The starting design is a 76-residue minibinder modelled against the fructoselysine and glucoselysine-specific PTS system IIA component from Bacillota. All structures here are predictions, and the binding verdicts are computed from them rather than measured.

Target: MRKIVVATHASFAKGIKESVEFIIGKQEMLQDMCAYVTQDFDIEKEISSILDELGDDDTLVVLVDLFGGSVSNAFAARIQDERVHVVTGVNFPLLLDLLLNQDDDVESVIQRAVQSGKDGILYVNQVLNEQMEEEDELDD

Starting binder: SVKLSDLEIPEQILFRFLLKMPRNAVEENPGDSAAIEKSAANVRRNLRKRLGDEKYDLFKDIFDAELQRVIDEVLQ

The predicted pose of the binder on its target:
Amino acid sequence: MRKIVVATHASFAKGIKESVEFIIGKQEMLQDMCAYVTQDFDIEKEISSILDELGDDDTLVVLVDLFGGSVSNAFAARIQDERVHVVTGVNFPLLLDLLLNQDDDVESVIQRAVQSGKDGILYVNQVLNEQMEEEDELDD
Amino acid sequence: SVKLSDLEIPEQILFRFLLKMPRNAVEENPGDSAAIEKSAANVRRNLRKRLGDEKYDLFKDIFDAELQRVIDEVLQ
Repeated sequence: MRKIVVATHASFAKGIKESVEFIIGKQEMLQDMCAYVTQDFDIEKEISSILDELGDDDTLVVLVDLFGGSVSNAFAARIQDERVHVVTGVNFPLLLDLLLNQDDDVESVIQRAVQSGKDGILYVNQVLNEQMEEEDELDD
Repeated sequence: SVKLSDLEIPEQILFRFLLKMPRNAVEENPGDSAAIEKSAANVRRNLRKRLGDEKYDLFKDIFDAELQRVIDEVLQ
């Protein structure tokens, strides 16, 4: 069906998986990949293993840490496989939205998750100052 | 009667995050009751999965009331 892999340099993937599962419970579709933690880590072998386990009608959504990094580039090399979708810059609201949205239209689901990730990053001091200014202006 | 504060902290966090989904559906598709109902059904499904049937049923009326309140708030 839909498999989700969070793939990051080092153990960020493990941490964000643990944090999201603290809130929503265990997610069978969610796998972490903590790249380069061991000296013998072989990212191409790990990606091939994930792809070999996919059925023809399954989808893979990969959430990576850094656009243009080695993890991102290794997965991006596989986007000729139509089952593979890659998103960079993973954060907590992006991952939560993706896991909680079961719509069959995977591209729509991804685009909404990306927007949730963007919307979930706020400079709180600025937001609160603008709210205080609006209240003082009246009639807004 | 039960209150939302009777939920465990992770469950309260989940519920508040889930309420963003019907809010967004109403804002994007205000006249599309099927899209709004689909979004609300997704919220109920995720809460039932997280809480289990017995605990979900205990809080169901509060969840339904909050879902309706969010939908009504956006449609104004």

Two binder helices meet the target. On helix 1, Pro10, Ile13 and Leu14 cover target Phe22, Ile23 and Ile24, respectively. Binder Phe17 lies against target Pro93, Leu96, Asp97 and Leu100, with Leu14, Leu18 and Met21 also reaching Leu100. On helix 2, Asn42 and Asn46 hydrogen-bond to the backbone of target Leu100, and Arg50 to that of Ile23. Binder Lys38 pairs with target Asp103, and Arg45 rests on Gln102.

For the L14M/R45W mutant, predicted affinity improves. Met14 keeps target Ile24 but gives up Leu100, while Trp45 takes over the Gln102 contact, possibly offering it a broader surface. Binder Asn42 gains a hydrogen bond to the Gln102 backbone, and Arg50 now touches target Gly25. Either mutation could be responsible, and both enter the parent sequence.

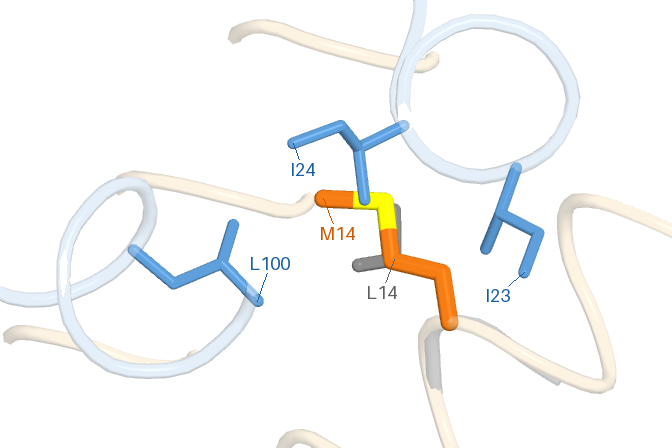
L14M beside target Ile23, Ile24 and Leu100, with the old side chain gray, the new one orange and target residues blue. The close-ups each come from a single predicted structure, whose polar contacts are dashed; some don't hold up in repeat predictions, and the text doesn't count them.

The predicted affinity of P10A/M14L is compromised. Binder Pro10 spans target Phe22 and Ile23 in the parent sequence, but the smaller alanine reaches only Phe22. Leu14 trades Ile24 for Leu100, and Arg50 leaves Gly25. Thinner coverage of this nonpolar patch may explain the decline.

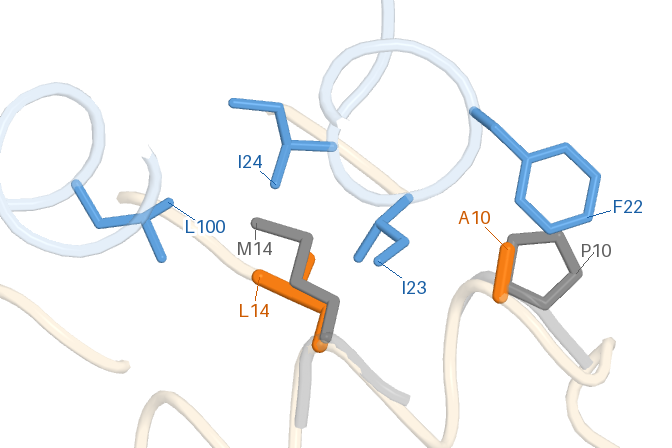
M14L and P10A with target Phe22, Ile23, Ile24 and Leu100.

Against the parent sequence, F17Q/K38P/R50Y likely loses on binding by a wide margin. It has no reliable placement, so explanations rest on the old contacts. Glutamine brings a polar group to a largely nonpolar surface, proline removes the charge facing target Asp103, and tyrosine may miss the Ile23 backbone.

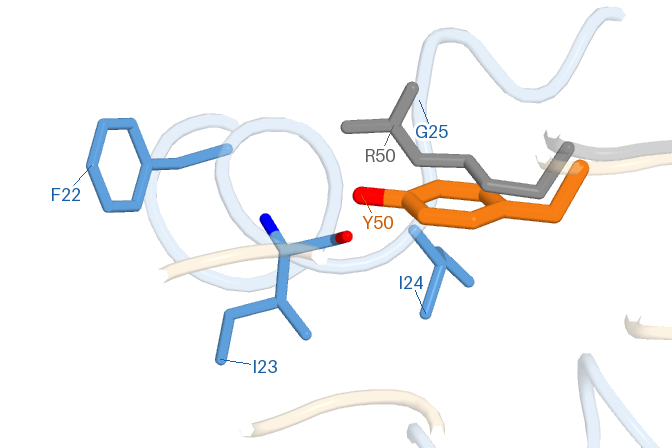
R50Y, superimposed on the earlier pose, near target Phe22, Ile23, Ile24 and Gly25.

The I13L/F17M/R50Y mutant is classed as strongly affinity-reducing in the prediction, and its position is uncertain. Leu13 and Met17 remain hydrophobic, so shape may matter at their sites, although losing binder Arg50 could also account for the drop.

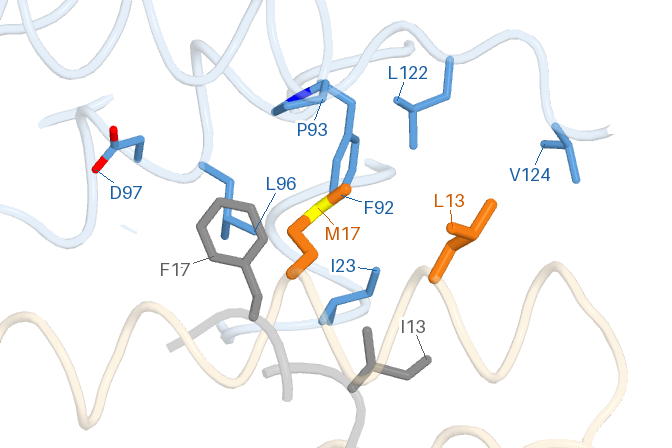
F17M and I13L with target Ile23, Pro93, Leu96, Asp97 and neighbours.

All told, M14F/N46T/R50M is expected to bind much more weakly, with no dependable complex. Phenylalanine adds bulk beside target Ile24. Threonine is shorter than asparagine and methionine has no side-chain donor, which could cost the hydrogen bonds to the Leu100 and Ile23 backbones.

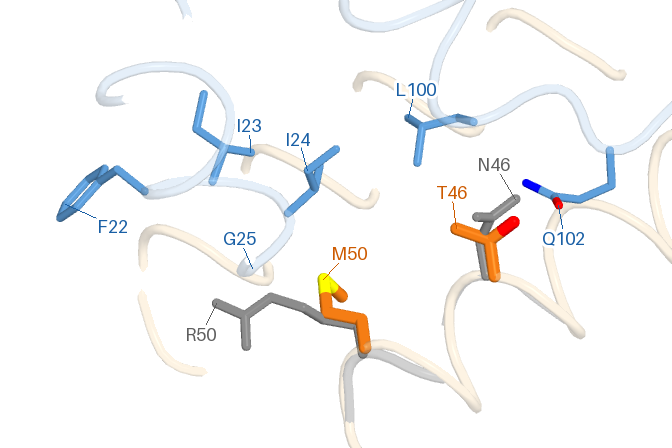
R50M and N46T, overlaid on the earlier pose, with target Ile23, Ile24, Leu100 and neighbours.

I13Y/F17A makes predicted binding much weaker. Tyr13 still meets target Ile23, but Ala17 only grazes Leu96, where phenylalanine also covers Pro93, Asp97 and Leu100. Binder Met21 loses Asp97 too. The missing ring is the likelier cause, though it is not tested alone.

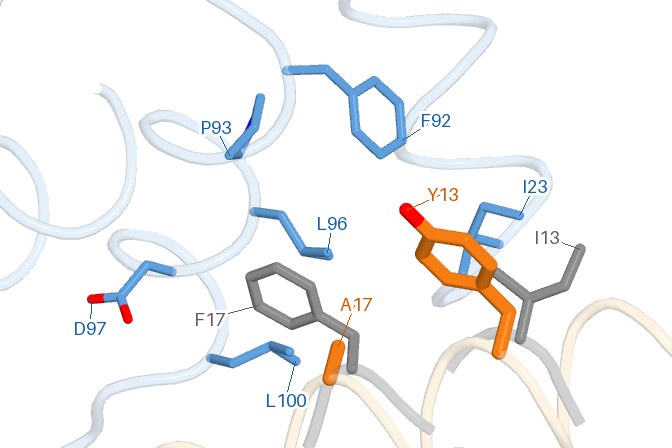
F17A and I13Y with target Ile23, Pro93, Leu96, Leu100 and neighbours.

For F17M/N42S, computed affinity falls steeply, and the binder finds no clear position. Flexible methionine may replace the flat ring poorly, while serine is probably too short to bridge the backbone of target Leu100 and Gln102.

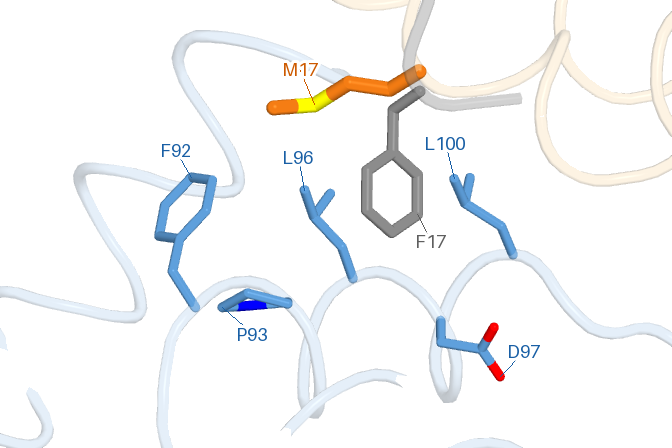
F17M among target Phe92, Pro93, Leu96, Asp97 and Leu100.

The modelled affinity of F17W/R50S is severely compromised, leaving no trustworthy contacts to inspect. Tryptophan stays aromatic but may be too large for the surface around target Leu96. Serine, meanwhile, lacks the reach of arginine toward Ile23, Ile24 and Gly25.

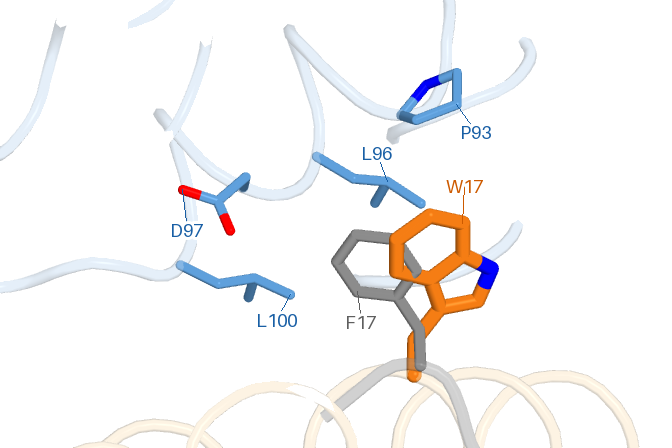
F17W against target Pro93, Leu96, Asp97 and Leu100.

Against the parent sequence, F17Y/M21K/E28F likely loses heavily on binding. Its placement is unresolved. The mutations add a hydroxyl and a charge to side chains that cover target Leu100, and they remove the salt bridge that binder Glu28 makes with target Arg112 in the parent sequence. Any of these could contribute.

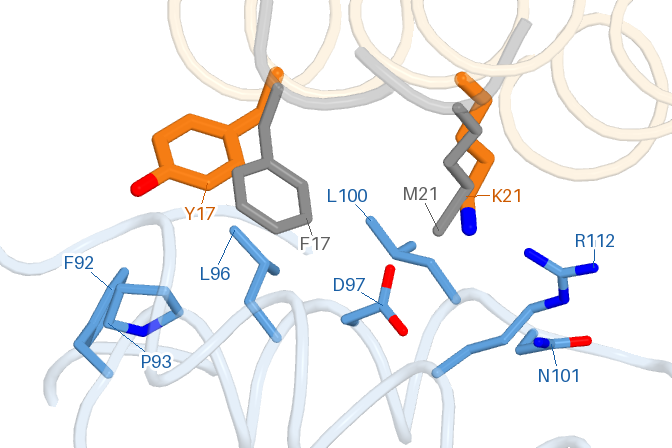
F17Y and M21K with target Leu96, Asp97, Leu100, Arg112 and neighbours.

P10S/N46V is classed by the prediction as sharply affinity-reducing, with no convincing binding arrangement. Serine offers target Phe22 and Ile23 little nonpolar surface, and the valine side chain cannot hydrogen-bond to the Leu100 backbone.

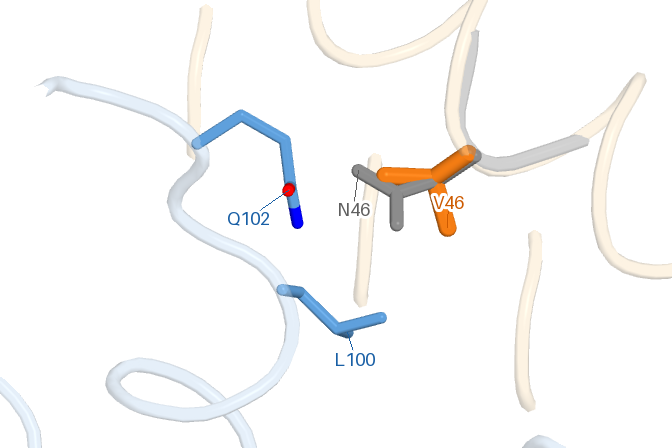
N46V, placed on the earlier pose, beside target Leu100 and Gln102.

Overall, K38N/N42S is predicted to bind more weakly. Asn38 makes no lasting contact in place of the salt bridge to target Asp103. Ser42 loses both backbone hydrogen bonds and only brushes Leu100, and binder Met21 slips off Asp97. The milder decline here hints that F17M carries much of the cost in F17M/N42S.

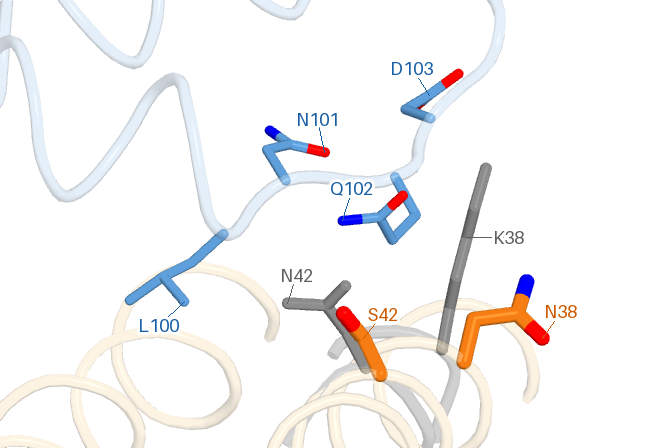
N42S and K38N with target Leu100, Asn101, Gln102 and Asp103.

P10I/E28W makes modelled binding far weaker and leaves the pose in doubt. Isoleucine is nonpolar but may not fit as compact proline does against target Phe22 and Ile23. Tryptophan cannot supply the negative charge that pairs with target Arg112.

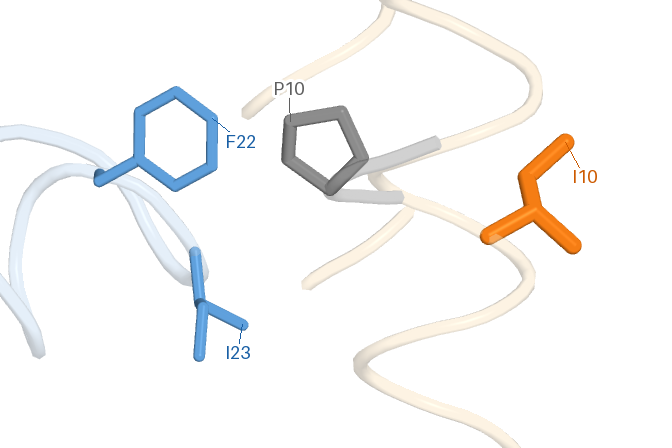
P10I, superimposed on the earlier pose, beside target Phe22 and Ile23.

For the K3P/E8D/P22F mutant, predicted affinity improves. None of these binder positions holds a steady target contact before or after, so their contacts do not explain the gain. Replacing the proline in helix 1 might steady that helix, but this is conjecture, and the two loop mutations may matter as much. All three join L14M and R45W in the parent sequence.

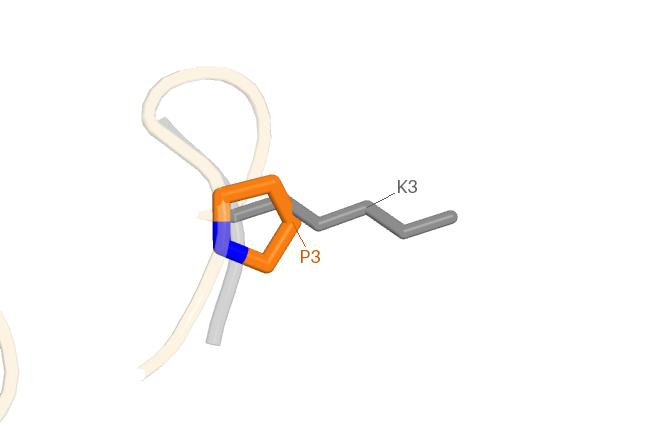
K3P, with no target residue near enough to draw.

The computed affinity of P10V/N46F/R50M is badly compromised, and no credible pose emerges. Valine alters the shape facing target Phe22 and Ile23. Phe46 and Met50 are both nonpolar, so their side chains probably leave the backbone at target Leu100 and Ile23 without hydrogen-bond partners.

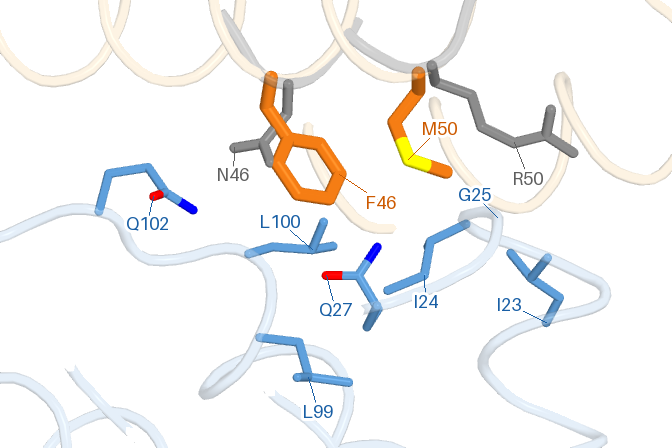
N46F and R50M, overlaid on the earlier pose, with target Ile23, Ile24, Leu100 and neighbours.

Against the parent sequence, I13R/N42Q likely loses by a large margin, with no settled placement. Arginine puts a charge beside hydrophobic target Ile23. Glutamine keeps the amide, but its extra carbon may misalign it with the backbone of Leu100 and Gln102.

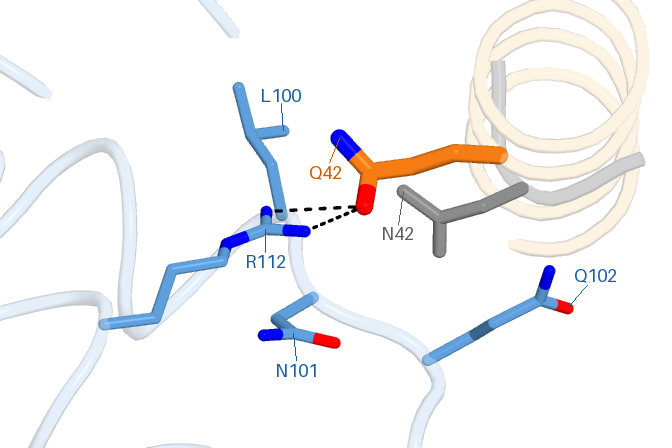
N42Q near target Leu100, Asn101, Gln102 and Arg112.

The I13K/E28H/K38P mutant is classed as strongly affinity-reducing in the model, which cannot place it reliably. Lysine again brings charge to target Ile23, the partners of target Arg112 and Asp103 are both replaced, and proline may distort helix 2.

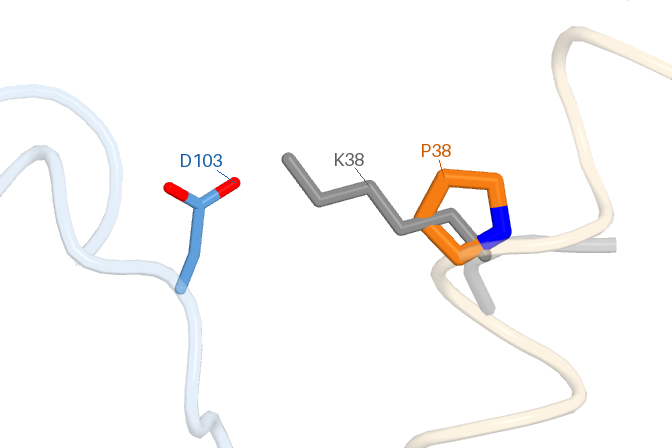
K38P, placed on the earlier pose, near target Asp103.

Taken together, I13V/M21Q/K38E is expected to bind more weakly. Val13 still touches target Ile23. Gln21 forms a hydrogen bond to target Ser116 but abandons Asp97, Leu100 and Asn101, which methionine covers in the parent sequence. Glu38 has no persistent contact and may be repelled by Asp103. The new hydrogen bond apparently does not repay these losses.

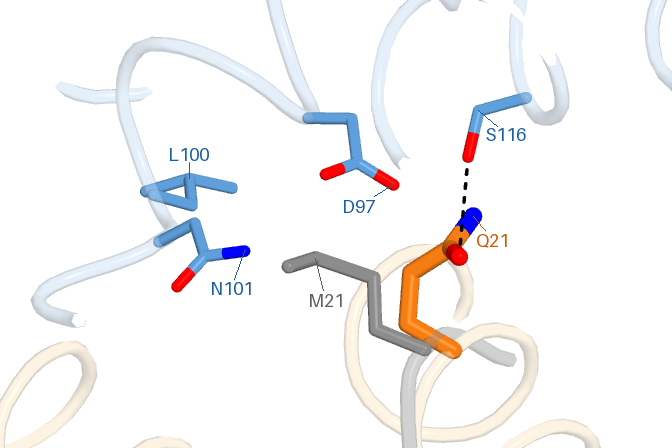
M21Q with target Asp97, Leu100, Asn101 and Ser116.

The best design carries K3P, E8D, L14M, P22F and R45W. It has a confidently modelled interface and is predicted to bind far better than the start.

Final binder: SVPLSDLDIPEQIMFRFLLKMFRNAVEENPGDSAAIEKSAANVRWNLRKRLGDEKYDLFKDIFDAELQRVIDEVLQ

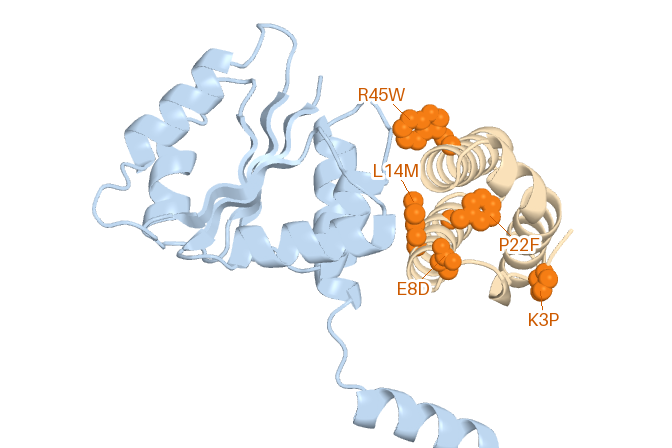
The whole final complex, with the target pale blue, the binder pale orange and side chains that differ from the start as orange spheres.

The predictions favor close nonpolar packing from helix 1 and well-placed polar groups from helix 2, although every mutant combines mutations and no single effect is isolated. Binder Phe17 appears central, covering target Pro93, Leu96, Asp97 and Leu100 with Leu18 and Met21 alongside; every mutant that replaces it fares far worse. Compact Pro10 and hydrophobic Ile13 and Met14 suit target Phe22, Ile23 and Ile24, and Trp45 sits well on Gln102.

The target's exposed backbone appears to want hydrogen-bond partners of the right length: Asn42 and Asn46 near Leu100, and Arg50 at Ile23. Its charges are best matched by binder Glu28 opposite Arg112 and Lys38 opposite Asp103. The predictions argue against resizing the ring at binder position 17, putting charged or polar groups at 13 or 21, removing either salt bridge, or trading the backbone hydrogen bonds for extra hydrophobic bulk.